Our starting design was a helical minibinder of 74 residues, set against a BRCT domain-containing protein from Rozella allomycis.

The target: MARTAKFLVALCRGIPILNRKWLEDSAVMNSFQPYDSYYLKDSAAEKKYGFKLRESLKSANENLLFKNIVIYITEGVKPDANTLRTIIQAAGGRIVTELDANINSEEKLIIISCDDDQKIWHEINEMSGLPIHSAEFILTGVLRQKVEFENHILLNK

The starting binder: NEPPREIFDLYERAIRESPRLRRALERVGVTPEFYENLGDQFDEVSEDDQRAFLSFLYRQFPEEFDEAIREFGQ

Structure prediction before any mutation:
Amino acid sequence: MARTAKFLVALCRGIPILNRKWLEDSAVMNSFQPYDSYYLKDSAAEKKYGFKLRESLKSANENLLFKNIVIYITEGVKPDANTLRTIIQAAGGRIVTELDANINSEEKLIIISCDDDQKIWHEINEMSGLPIHSAEFILTGVLRQKVEFENHILLNK
Amino acid sequence: NEPPREIFDLYERAIRESPRLRRALERVGVTPEFYENLGDQFDEVSEDDQRAFLSFLYRQFPEEFDEAIREFGQ
């Protein structure tokens, strides 16, 4: 299983993620098949990233994962900011381009960076007083459908 | 009795262009996002399998497909 933008966006929207055999069987049987036995199965990925796909899809149908989450991403982060933006927005979050952007009282700012951008971490920490997370905050967080404030940390407060 | 290849392009366009057909498909869970993600998730969906599925969808909603094709086919 690849953690593509398409896959993660579909997960955030709670769209059933099925094996293509569902399509084949529905056509052959001339009847829409129940989804139950067709959900994508990848036990290695579920073990590696600590999630259950059916549980994550259920959560995404009930909640917007990044509702009231505001994300600042530094320039060197991979995957690129446009890719991450589509995922974040599908999960109900928003991106800001400045650390001093207006954030209302219900919102929380999350800072995403990478080792290649280490030179600006001191400045970011001085300006915000917030920890710095890797992109795994978004990527693994979407898989798990959890906002993991204490995980994926590159730099503590 | 397989339909001409060109008819499947019209079916796909009908799904993209027709709100009535989209609403019908949504009632059975086949949203545009679902359909697109089904084809891209693991294996490339073969053209034969895509055509079989489109033919199946047409059999479920023939009036909605025919209406959509008439509307954009002018």
């Amino acid at each position: 299983m690849a953690r593509t933008a398409k896959f993660l966006v579909a997960l955030c929207r709670g769209i059933p993620i099925l094996n293509r055999k569902w399509l084949e069987d529905s056509a052959v049987m001339n009847s829409f098949q129940p989804y139950d036995s067709y959900y994508l199965k990848d036990s290695a990925a579920e073990k590696k990233y600590g999630f259950k796909l059916r549980e994550s899809l259920k959560s995404a149908n009930e909640n917007l994962l990044f509702k009231n989450i505001v994300i600042y991403i530094t320039e060197g982060v991979k995957p690129d900011a446009n890719t991450l933006r589509t995922i974040i927005q599908a999960a109900g979050g928003r991106i800001v381009t400045e650390l001093d952007a207006n954030i209302n009282s219900e919102e929380k700012l999350i800072i995403i960076s990478c080792d290649d951008d280490q030179k600006i971490w001191h400045e970011i920490n001085e300006m915000s007083g917030l920890p710095i997370h890797s992109a795994e905050f978004i990527l693994t967080g979407v898989l798990r459908q959890k906002v993991e404030f204490e995980n994926h940390i590159l730099l503590n407060k | 009795n397989e339909p001409p290849r060109e008819i499947f392009d019209l079916y796909e366009r009908a799904i993209r262009e027709s709100p009535r057909l989209r609403r019908a498909l949504e009632r059975v869970g086949v949203t545009p996002e679902f359909y697109e993600n089904l084809g891209d998730q693991f294996d490339e969906v073969s053209e034969d399998d895509q055509r079989a599925f489109l033919s199946f969808l047409y059999r479920q909603f023939p009036e909605e497909f025919d209406e959509a094709i008439r509307e954009f086919g002018q």

Nobody measured binding here; every structure and outcome was computed.

The binder sat mainly on its third and fourth helices. From helix 3, Phe34 lay against the target's Pro16, Leu18 and Trp22, and Asp40 formed a salt bridge with target Lys6. From helix 4, Phe53 met the target's Trp22 and Leu23, while Phe56 joined several binder side chains around target Phe32, a loop residue. Each candidate was built on the best design so far, the template.

## Candidate 1: E44R and D49G

With E44R and D49G present, the predicted hold on the target tightened. Binder Asp49, in helix 4, had sat near target Glu24, so glycine plausibly relieved a repulsion between like charges. The new Arg44 made no lasting contact, though neither substitution was tested alone. Both entered the template.

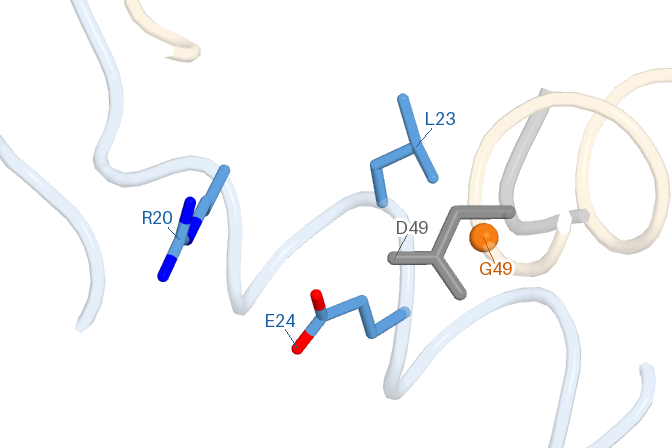
D49G beside target Arg20, Leu23 and Glu24, with the old side chain gray, the new orange and target residues blue. Here and below, any dashes link polar atoms that lie close in one sampled model; some don't hold up in repeat predictions, and the text doesn't count them.

## Candidate 2: D40K, Q41M and F56H

For D40K, Q41M and F56H, predicted binding deteriorated sharply, and the binder could not be placed reliably. A positive charge replaced the partner of target Lys6, and a smaller, more polar ring replaced binder Phe56. Either could have hurt.

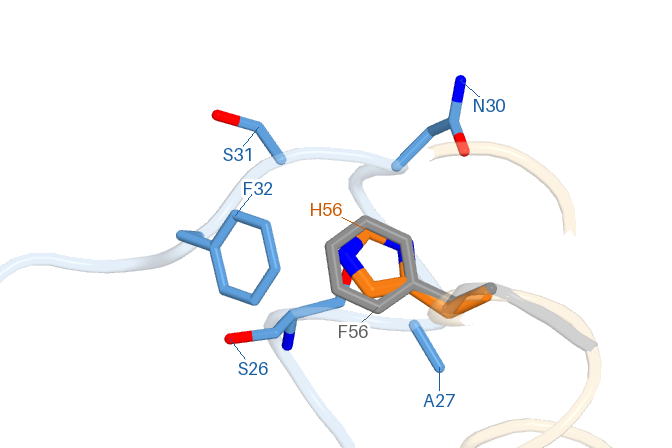
F56H laid onto the earlier pose, with target Ser26, Ala27, Asn30, Ser31 and Phe32.

## Candidate 3: R59E and F61Y

R59E with F61Y was flagged as probably far looser than the template. Binder Arg59 had hydrogen-bonded to target Asn30, while binder Phe61 only grazed target Phe32. Losing the arginine's donor groups may have mattered, but the new arrangement was too uncertain to tell.

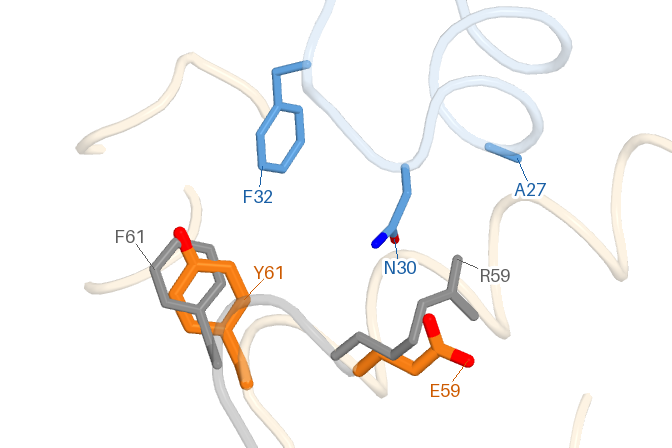
R59E and F61Y with target Ala27, Asn30 and Phe32.

## Candidate 4: Q60N and F61M

Q60N with F61M was a large computed regression, leaving the binder's position unresolved. Its Gln60 had rested on target Phe32, which the shorter asparagine perhaps could not reach, though the methionine may share the blame.

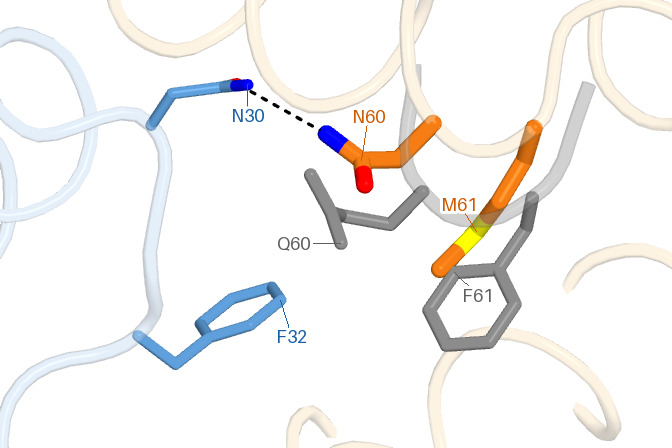
Q60N and F61M with target Asn30 and Phe32.

## Candidate 5: E33Q, N37E and R59L

The model said E33Q, N37E and R59L greatly weakened the interface, and it found no dependable fit. The substitutions removed the charge paired with target Arg13, introduced one near target Ala10, and took away the hydrogen-bond partner of target Asn30. Their effects could not be separated.

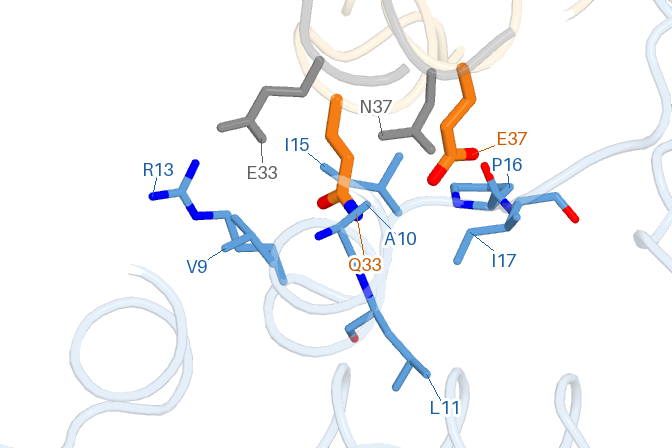
N37E and E33Q laid onto the earlier pose, with target residues including Ala10, Arg13 and Ile15.

## Candidate 6: F34Y, N37Y and L38T

In the F34Y, N37Y and L38T variant, the predicted hold was weaker. The binder's Phe34 and Leu38 had both covered target Leu18 and Trp22. Its Tyr34 kept only target Ile15, its Thr38 lost contact, and its Tyr37 merely brushed the surface. Added hydroxyls apparently suited this hydrophobic patch poorly.

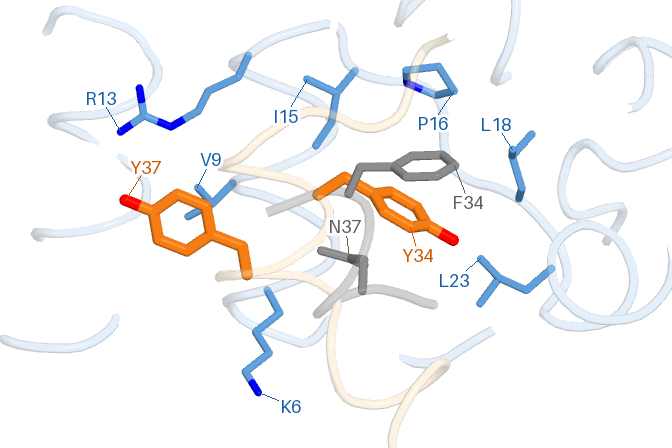
F34Y and N37Y with target residues including Lys6, Ile15, Pro16 and Leu18.

## Candidate 7: V28L

Once V28L was present, the modelled hold loosened drastically. Binder Val28, in helix 2, had leaned on target Phe32; with leucine, no trustworthy placement emerged. There may have been no room for a longer, differently branched side chain.

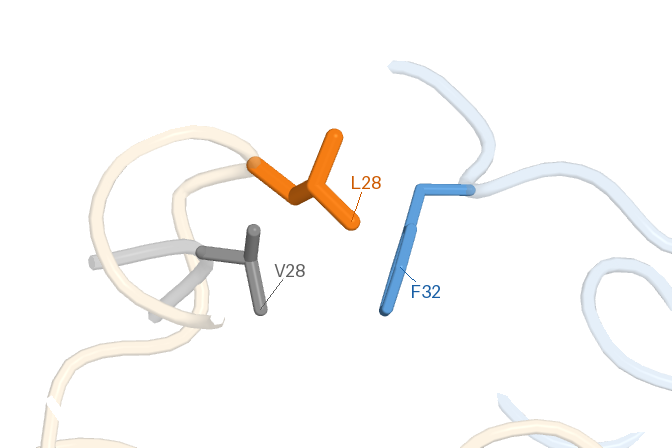
V28L beside target Phe32.

## Candidate 8: F56L

With F56L, expected binding fell far below the template's, and the docking became uncertain. Binder Phe56 had spanned the target's Ser26, Ala27, Asn30, Ser31 and Phe32. Leucine is also hydrophobic, so this surface seemed to need the broad, flat ring.

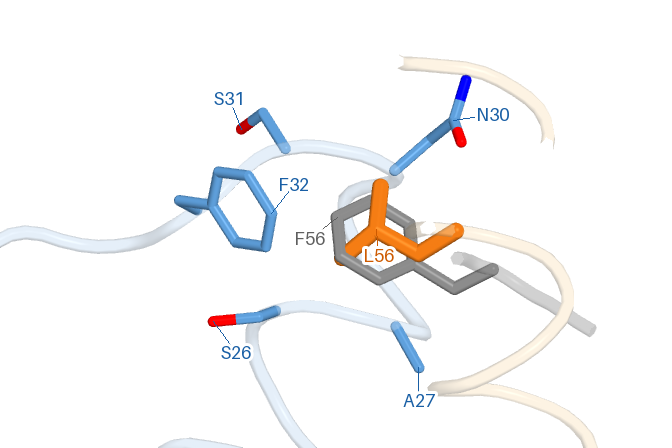
F56L with target Ser26, Ala27, Asn30, Ser31 and Phe32.

## Candidate 9: V28T

V28T came out as probably looser in the prediction. Threonine, shaped much like valine, still met target Phe32, but carried a hydroxyl in place of a methyl. Taken with V28L, this suggested a site for something both compact and nonpolar.

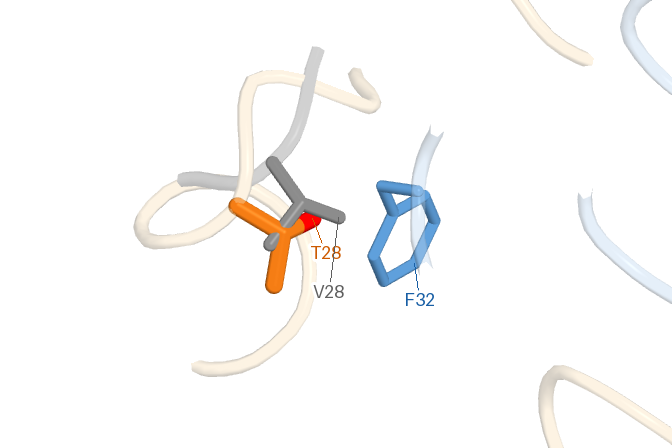
V28T beside target Phe32.

## Candidate 10: V45L

V45L was a predicted improvement and joined the template. Valine in this binder loop had made no persistent contact, whereas leucine reached the target's Arg20, Leu23 and Glu24, presumably through its extra length. Elsewhere, the binder's Phe34, Glu36 and Gln41 gained contacts too.

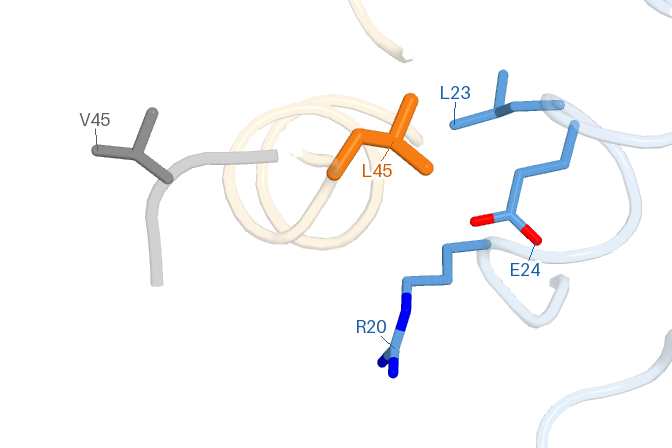
V45L with target Arg20, Leu23 and Glu24, the old binder laid onto the new pose.

## Candidate 11: N37I

According to the model, N37I strengthened the interface. Asparagine in binder helix 3 had rested on target Ala10; isoleucine added target Lys6 and Ile17. A branched hydrocarbon likely matched this largely nonpolar spot better than an amide, and it was carried forward.

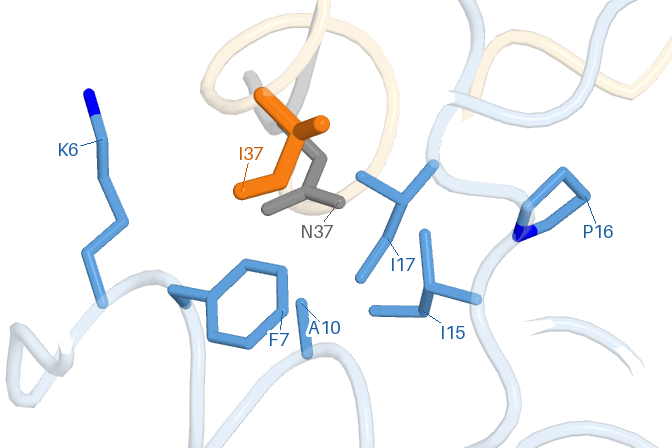
N37I with target residues including Lys6, Ala10 and Ile17.

## Candidate 12: Q41Y

In the Q41Y variant, the computed hold was much weaker. Binder Gln41 had hydrogen-bonded to the backbone of target Arg20. Tyrosine lay against target Leu18 and Arg20 without that bond, suggesting that bulk could not replace a well-placed amide.

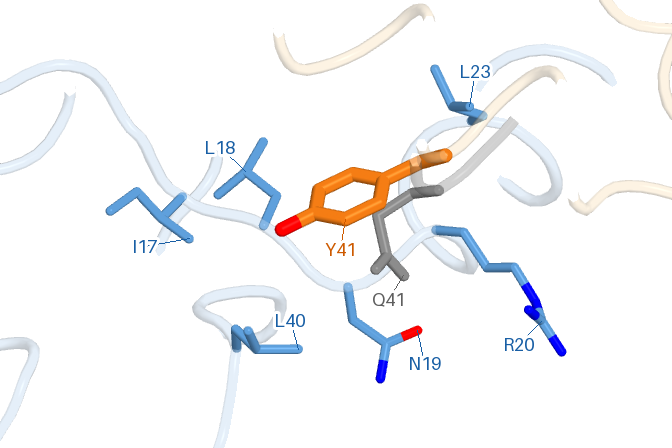
Q41Y with target residues including Leu18, Asn19 and Arg20.

## Candidate 13: F34V and L57I

Given F34V and L57I, the predicted grip loosened. Binder Ile57 still met target Phe32, but binder Val34 lost the target's Pro16, Leu18, Trp22 and Tyr35, making the missing ring the likelier cause.

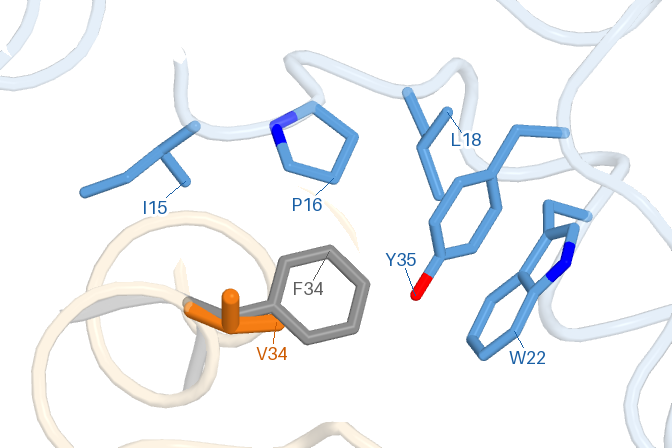
F34V with target Ile15, Pro16, Leu18, Trp22 and Tyr35.

## Candidate 14: F72A

For F72A, predicted binding persisted about unchanged. Neither side chain, out in binder helix 5, engaged the target steadily, and the template stayed as it was.

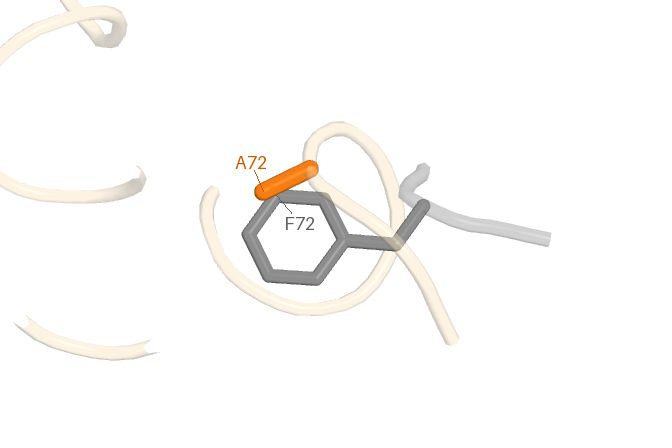
F72A, with no target residue near enough to draw.

## Candidate 15: V30I

The model marked V30I as probably indistinguishable from the template, and it was not kept. Isoleucine in this binder loop met target Phe32 more fully than valine had, but binder Phe34 lost target Trp22, perhaps cancelling any gain.

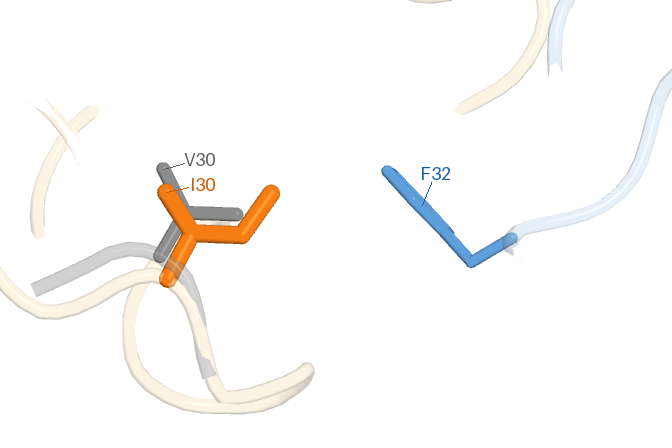
V30I beside target Phe32.

## Candidate 16: F56M and Q60Y

F56M with Q60Y was a steep predicted regression. Methionine kept the ring's neighbours, and tyrosine even hydrogen-bonded to the backbone of target Phe32. Although binder Gln41 lost target Asn19, the contacts did not explain so large a drop.

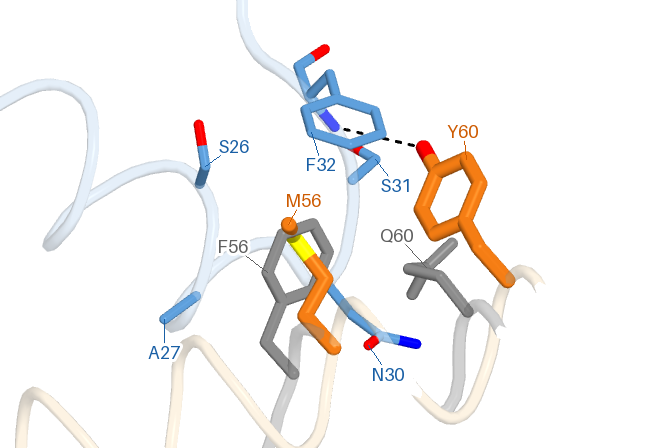
F56M and Q60Y with target Ser26, Ala27, Asn30, Ser31 and Phe32.

## Candidate 17: F8W, E17R and D40S

The model said F8W, E17R and D40S strengthened the interface, and all three entered the template. The contacts offered no reason: both helix 1 positions lacked steady contact before and after, and serine gave up the salt bridge to target Lys6.

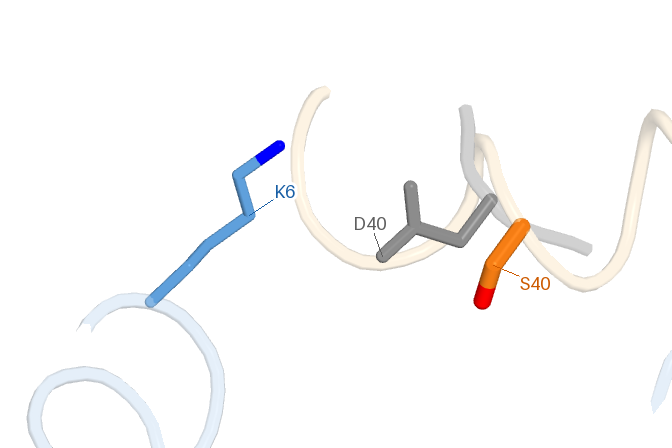
D40S beside target Lys6.

## Candidate 18: F42H, F56H and R59K

In the F42H, F56H and R59K variant, the expected hold was far weaker, with no clear binding position. Binder Phe42 had only skimmed target Leu23, so suspicion fell more on replacing the binder's Phe56 and Arg59, both partners of target Asn30.

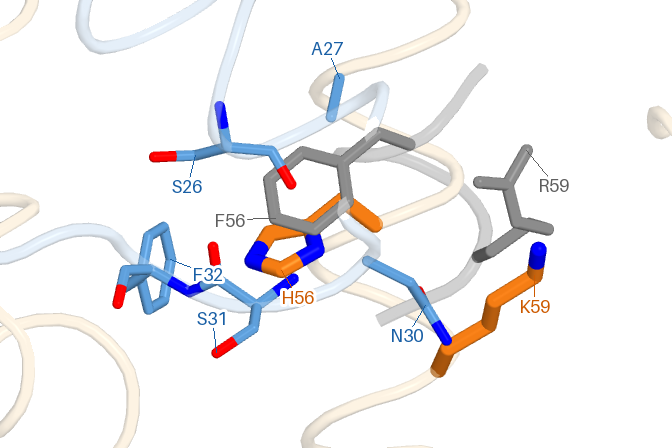
F56H and R59K with target Ser26, Ala27, Asn30, Ser31 and Phe32.

## What the predictions favored

The best design was candidate 17, carrying F8W, E17R, N37I, D40S, E44R, V45L and D49G, and it was predicted to bind far better than the start.

Its sequence: NEPPREIWDLYERAIRRSPRLRRALERVGVTPEFYEILGSQFDRLSEDGQRAFLSFLYRQFPEEFDEAIREFGQ

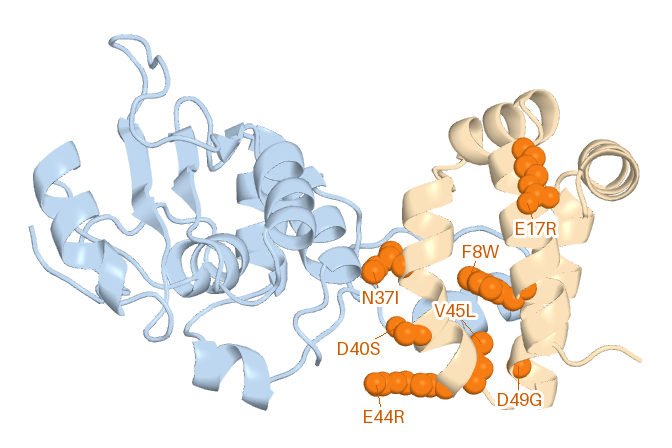
The final complex, target pale blue and binder pale orange, with side chains that differ from the start as orange spheres.

So what did this target want? The predictions favored closely fitted hydrophobic side chains. Around target Phe32, that meant phenylalanine at binder position 56 and a compact valine at 28, supported by the binder's Val30, Leu57 and Gln60. Over the patch around target Trp22, it meant the binder's Phe34, Leu38 and Phe53. Isoleucine at 37 and leucine at 45 each extended the binder's footprint.

Among polar contacts, the predictions favored binder Gln41 bonded to the backbone of target Arg20, and possibly binder Arg59 bonded to target Asn30, though that arginine was never changed alone. On the binder, they argued against lengthening Val28 or making it polar, replacing Phe56, or putting tyrosine at 41. Less directly, they also disfavored smaller or more polar residues at 34 and 38, and an acid facing target Glu24.